Scientist: The target is a DUF7660 domain-containing protein from Flavobacterium, possibly just one domain, and the binder is a nanobody.

Target: MDDDSNELHDALQNIKSRSDFEAFMNALVKDYTENKETWDNDTLKSFLEALHGFNYNSENDRPSWKAFGEMLYAARLYE

Starting binder: EVQLVESGGGVVQPGGSLRLSCVASRIDYEFKLMAWYRQTPGNQRDWLATISRSGTTHYADSVKGRFTVSRDNAKNTVYLQMNSLRPEDTALYYCRDWVYDYWGQGTLVTVSS

Predicted starting complex, target first:
């Protein structure tokens, strides 16, 4: 896993607990800092709109640390 | 709502190539965040590649340089071009719509002589 995209997705896939989610959040902040050009939604407004749209369409009614991570990962790219 | 169907799997020799397709059935539904995964018996699904609506792509290290994800908006289709196939690429291949968490039924790829 040699680039930041792989690190972020690996962190996402490994989420089982709050501490795994914390590691994912660290990777997400790093990804924004280092790979902002790969984010379709790179402003606060666009990212918040993506979070809203994802949740509106998802219909997942079972909150979990993994589900939160998947939403945040997708918000970089959704819409 | 969205129907996902994978195709293009088959038997191929090591070093060979295959192109998988995933059809999202509704032209009035713009592609969401789409991904390819694969699964071997007894194991979890492994992520391979992700493609956004704008065409931004990300790859797992195990397939980077060998696999290419792409999309054709006119055909409402996502592709996975697989080159330099190895026996360890033998698996059931799935496409996924991340928002709705829809998965296709999978298309089988067997890499063997």
């Amino acid at each position: 896993m040699d680039d930041d995209s792989n690190e972020l997705h690996d962190a996402l896939q490994n989420i089982k607990s709050r501490s795994d989610f914390e590691a994912f959040m660290n990777a997400l902040v790093k990804d924004y800092t280092e790979n902002k050009e790969t984010w379709d939604n790179d402003t606060l407004k666009s990212f918040l709109e993506a979070l809203h749209g994802f949740n509106y369409n998802s219909e997942n009614d079972r909150p979990s640390w993994k589900a939160f991570g998947e939403m945040l990962y997708a918000a970089r790219l959704y819409e | 709502e969205v129907q996902l169907v994978e195709s293009g799997g088959g038997v191929v020799q090591p070093g060979g190539s295959l192109r998988l397709s995933c059809v999202a059935s509704r032209i009035d539904y713009e592609f969401k965040l789409m991904a390819w995964y694969r699964q071997t018996p007894g194991n979890q699904r492994d992520w391979l590649a992700t493609i956004s609506r704008s065409g931004t792509t990300h790859y797992a290290d195990s397939v980077k340089g060998r696999f290419t994800v792409s999309r054709d908006n006119a055909k409402n289709t996502v592709y996975l071009q697989m080159n330099s196939l190895r026996p360890e690429d033998t698996a059931l291949y799935y496409c996924r719509d991340w928002v709705y968490d829809y998965w296709g039924q999978g298309t089988l790829v067997t890499v063997s002589s």

Where is the site?

Colleague: It spans helical target residues, including F54, E70, Y73, R76 and L77, and loop residues such as D40, Y78 and E79. Numbering is sequential along each chain, not an antibody scheme. All structures and outcomes here are computed predictions, untested by experiment.

Scientist: The first design combines binder swaps L33T, T50F and V99A. L33 rests against target A74 and L77, T50 grazes Y73, and V99 meets F54, N57 and Y78. Is this a predicted gain in affinity?

Colleague: No, predicted affinity falls, and no reliable pose emerges. Shrinking hydrophobic side chains or crowding Y73 could be responsible. The start remains the working design.

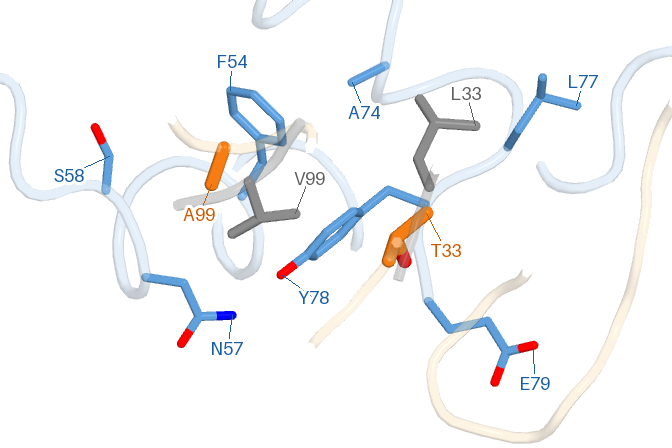
Binder swaps V99A and L33T near target F54, L77 and Y78, with old side chains gray, new ones orange and target residues blue. The close-ups each come from a single predicted structure, whose polar contacts are dashed; some don't hold up in repeat predictions, and the text doesn't count them.

Scientist: Assess S52I, R53K and H58Q in CDR2. S52 hydrogen-bonds to target D40, R53 to the backbone of E79, and both S52 and H58 touch L77.

Colleague: Likely to lose affinity. The binder has no dependable placement, so the cause is unclear.

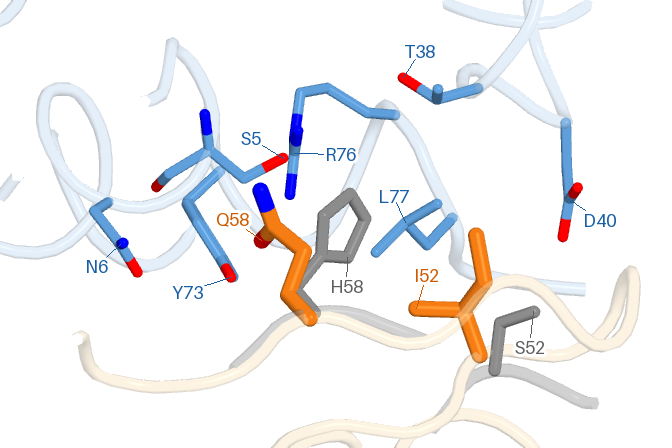
H58Q and S52I, laid onto the working design's pose, near target D40, R76 and L77.

Scientist: Do S52D, V99N and Y100D tend to improve or spoil binding? S52 and V99 sit as before, and Y100 lies against target N57.

Colleague: They tend to spoil predicted binding, again leaving no trustworthy pose. New carboxylates on the binder may be unwelcome near acidic target residues such as D40.

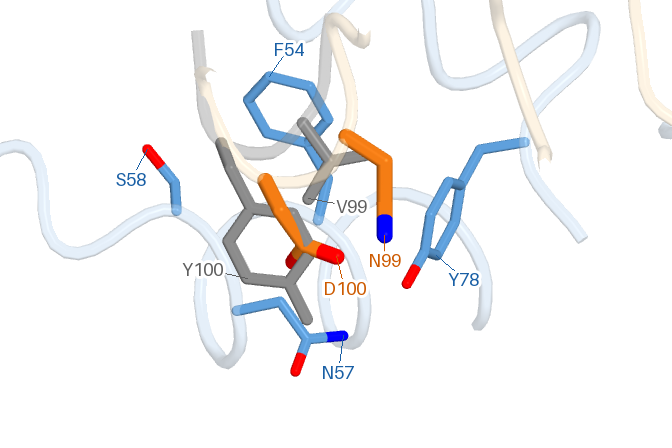
V99N and Y100D, laid onto the working design's pose, near target F54, N57 and Y78.

Scientist: Binder T56 touches target T38 and hydrogen-bonds to D40. Does T56V alone reduce binding?

Colleague: Yes, predicted binding drops and the pose becomes uncertain. Valine has nearly threonine's shape but no hydroxyl, which suggests the bond to D40 matters.

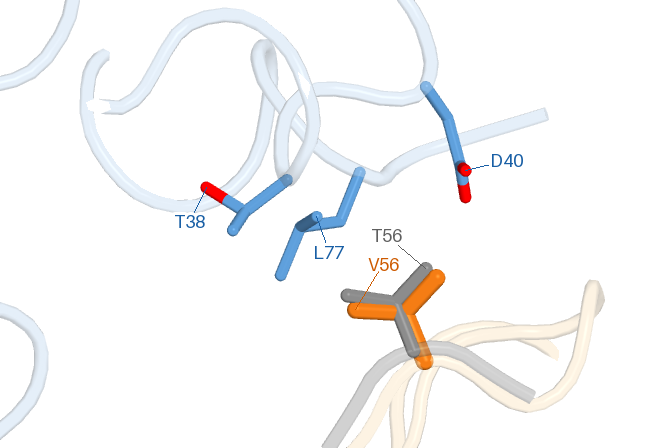
T56V beside target T38, D40 and L77.

Scientist: In CDR3, W98 contacts target H9, L12 and Y73. Is W98Y a gain-of-affinity swap?

Colleague: Yes, predicted affinity improves, making this the working design. Y98 stays against Y73 and hydrogen-bonds to H9, while binder T50 gains a bond to Y73. A smaller aromatic ring probably fits more comfortably.

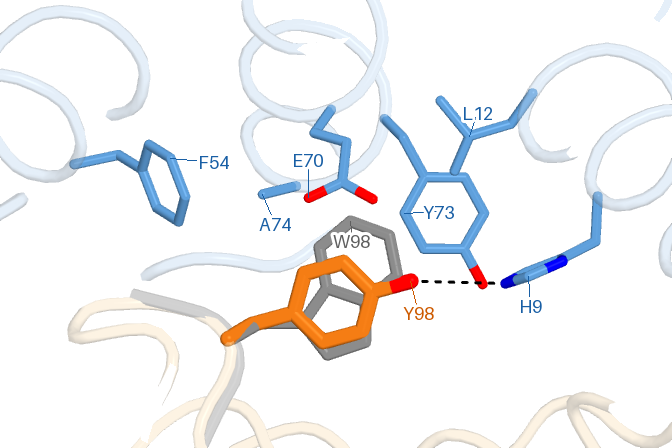
W98Y among target H9, L12, F54 and Y73.

Scientist: Assess V99A with Y100P. V99 still meets target F54, N57 and Y78, while Y100 touches N57 and E59.

Colleague: Likely to gain affinity, and both carry forward. A99 keeps valine's partners and adds S58, and P100 rests on E59. Binder L33 reaches Y78 and Y98 settles against F54, although hydrogen bonds to H9, Y73 and Y78 disappear. Compact residues may let CDR3 sit closer, with proline stiffening it.

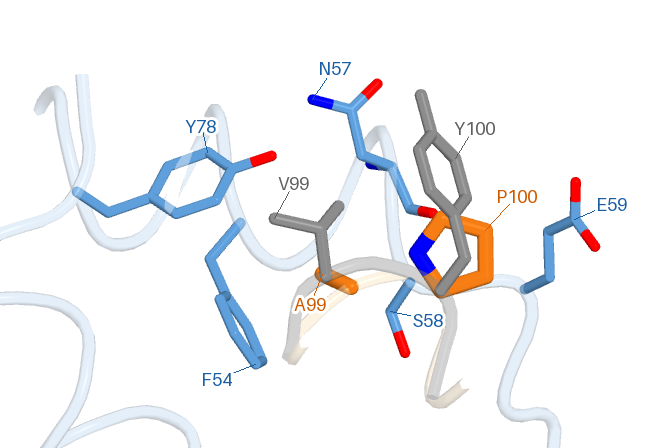
V99A and Y100P near target F54, N57, S58, E59 and Y78.

Scientist: Do S54T and Y98N improve or spoil binding? S54 hydrogen-bonds to target D40, and Y98 leans on F54.

Colleague: They are predicted to spoil it. T54 keeps its bond, but N98 only brushes F54 and E70, so losing the ring is the likelier cause.

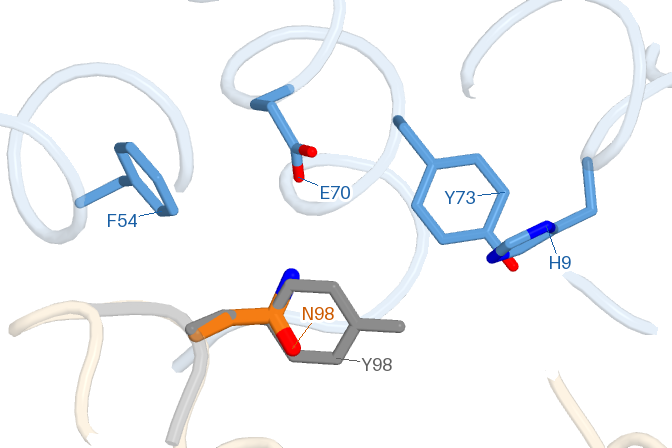
Y98N near target H9, F54, E70 and Y73.

Scientist: T56 now touches target L77 while bonding to D40. Does T56S reduce binding?

Colleague: No, predicted binding holds, and the working design stays. S56 loses L77 but keeps the D40 bond, so the hydroxyl seems more important than the methyl.

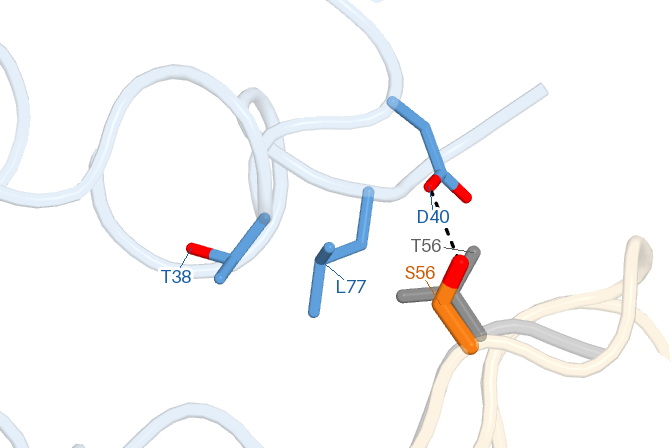
T56S beside target T38, D40 and L77.

Scientist: K32 lies against target Y78, R96 forms a salt bridge with E70, and Y102 grazes E59. Do K32E, R96Y and Y102H together gain affinity?

Colleague: No, they reduce predicted affinity. E32 still meets Y78, H102 hydrogen-bonds to E59, and Y96 offers E70 only a neutral hydrogen bond. Giving up positive charge against this acidic target plausibly hurts.

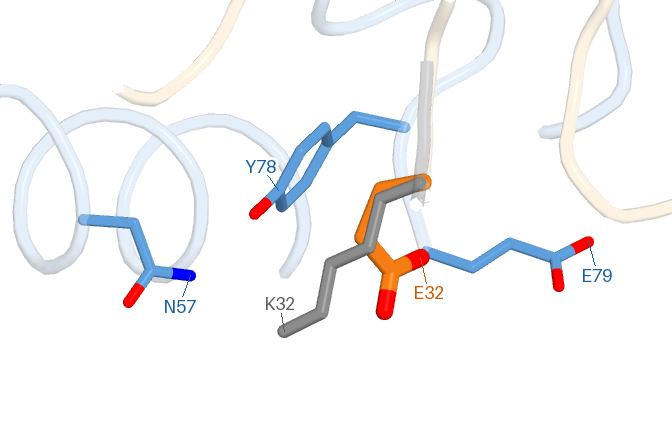
K32E near target N57, Y78 and E79.

Scientist: Assess T56N, H58Y and P100T. T56 bonds to target D40, both it and H58 touch L77, and P100 meets E59.

Colleague: Likely to lose affinity. N56 keeps the D40 bond, and Y58 retains L77 and bonds to T38's backbone. But binder positions 52 and 56 leave L77, and T100 hardly reaches E59, so looser packing may explain it.

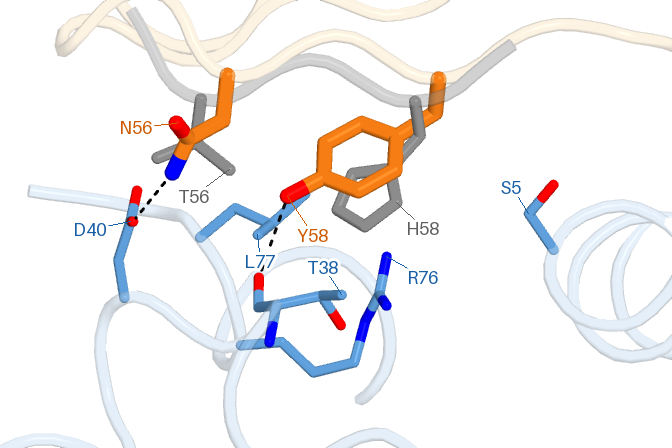
H58Y and T56N near target T38, D40, R76 and L77.

Scientist: Do F31L, T56S and H58D improve or spoil binding? F31 has no stable target contact, and T56 and H58 sit as just described.

Colleague: They tend to improve predicted binding, and this becomes the working design. D58 forms a salt bridge with target R76 and hydrogen-bonds to S5 and Y73, and binder T50 regains Y73. L31 makes no lasting contact and T56S alone is neutral, so D58 is the likeliest contributor, though it isn't isolated.

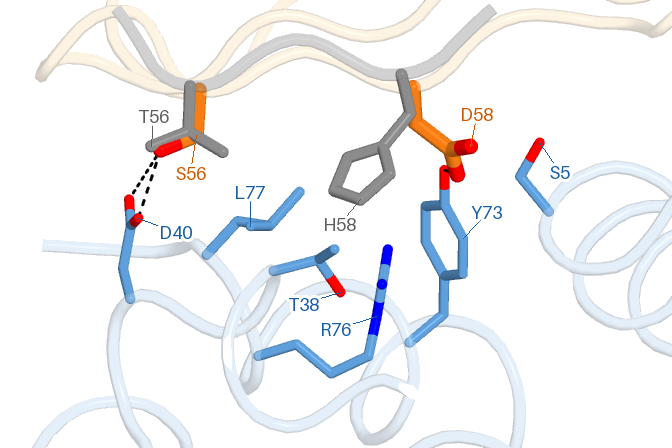
H58D and T56S near target S5, D40, Y73 and R76.

Scientist: R53 rests on target E79, S54 bonds to D40 and E79, and R96 pairs with E70. Does combining R53V, S54D and R96N reduce binding?

Colleague: Yes, predicted binding falls sharply and the pose shifts. V53 still touches E79, but D54 sits near the like charges of D40 and E79, and N96 loses the salt bridge. Repulsion and the missing arginines probably compound each other.

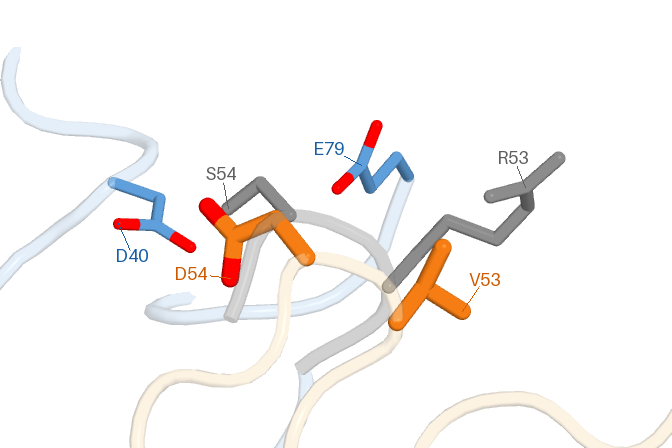
S54D and R53V beside target D40 and E79.

Scientist: S56 bonds to target D40, and P100 now only skims N57 and S58. Is S56I with P100W a gain in affinity?

Colleague: No, predicted affinity declines. I56 nestles against T38, D40 and L77 without the hydrogen bond, W100 scarcely meets E59, and binder D58 loses its salt bridge. As with valine, hydrophobic contact seems a poor substitute for the hydroxyl.

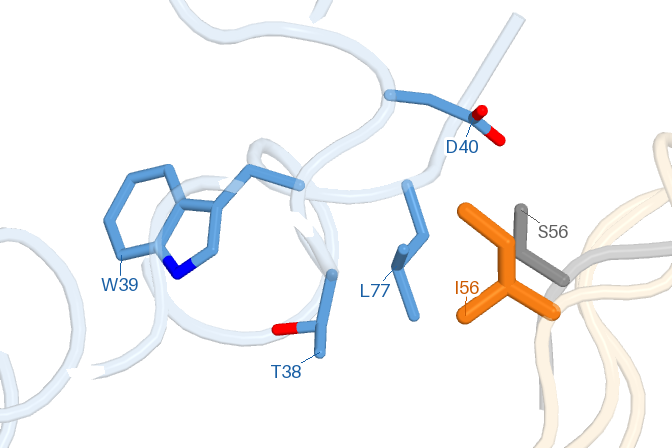
S56I beside target T38, W39, D40 and L77.

Scientist: Assess E30P, S52A and S56T. E30 has no persistent target contact, S52 bonds to D40 and touches L77, and S56 bonds to D40.

Colleague: Likely to gain affinity, so all carry forward. T56 keeps the D40 bond and recovers L77, A52 only brushes them, and P30 stays off the target. The contacts don't readily explain the gain, though proline might steady CDR1.

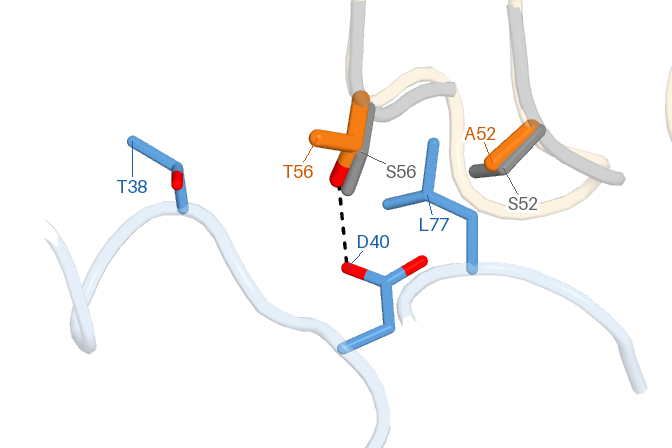
S56T and S52A near target T38, D40 and L77.

Scientist: Do Y98W and Y102H improve or spoil binding? Y98 leans on target F54, and Y102 now hydrogen-bonds to E59.

Colleague: They tend to spoil predicted binding. W98 spreads across L12, F54, E70 and Y73, while H102 loses the E59 bond. Either could contribute, but the result echoes the earlier preference for tyrosine at 98 despite tryptophan's broader contact.

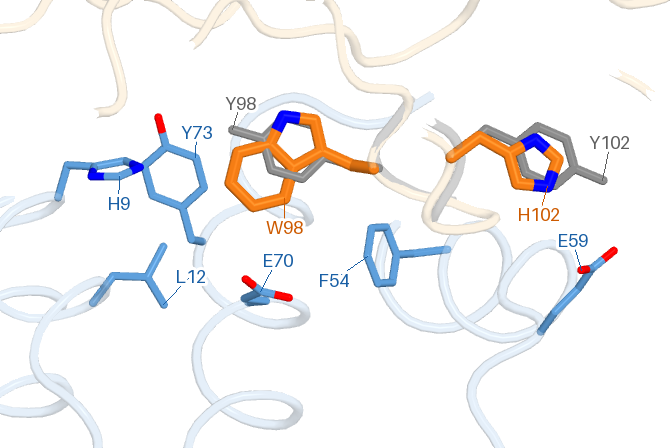
Y98W and Y102H near target L12, F54, E59 and Y73.

Scientist: L33 contacts target A74, L77 and Y78, R53 meets E79, and D58 engages N6, Y73 and R76. Does combining L33H, R53F and D58F reduce binding?

Colleague: Yes, predicted binding drops steeply, with no credible pose. Putting a polar ring on a hydrophobic patch and removing D58's charge pairing could both be costly.

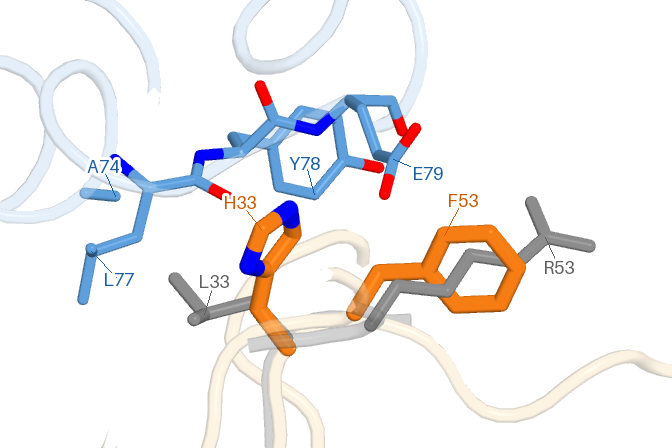
L33H and R53F, laid onto the working design's pose, near target A74, L77, Y78 and E79.

Scientist: Which design is best overall?

Colleague: The one carrying E30P, F31L, S52A, H58D, W98Y, V99A and Y100P, with threonine restored at 56. Its predicted binding is far better than the start's, and its interface is modelled confidently.

Final binder: EVQLVESGGGVVQPGGSLRLSCVASRIDYPLKLMAWYRQTPGNQRDWLATIARSGTTDYADSVKGRFTVSRDNAKNTVYLQMNSLRPEDTALYYCRDYAPDYWGQGTLVTVSS

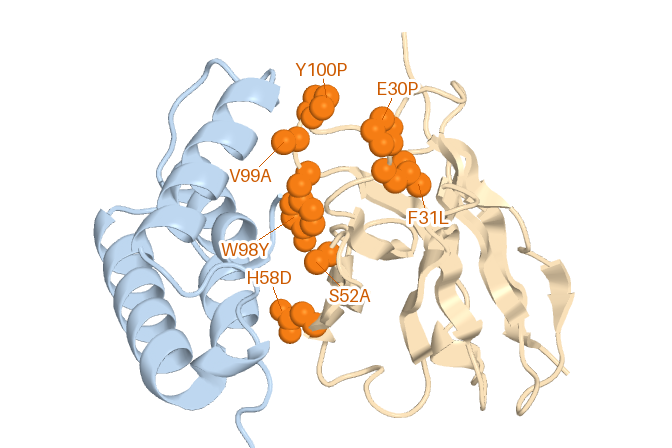
The final complex, target pale blue and binder pale orange, with side chains that differ from the start as orange spheres.

Scientist: What does this target want from a binder?

Colleague: The predictions favor leucine at binder position 33 against target A74, L77 and Y78, and tyrosine at 98 against F54, followed by compact alanine and proline. They favor small hydroxyl side chains at 54 and 56 for D40, and matched charges, with binder D58 facing R76 and binder R96 facing E70. They disfavor acids near D40 and E79, hydrophobic replacements at 56, and tryptophan or asparagine at 98. Most swaps come in groups, so the firmest single-position lessons are the hydroxyl at 56 and tyrosine over tryptophan at 98.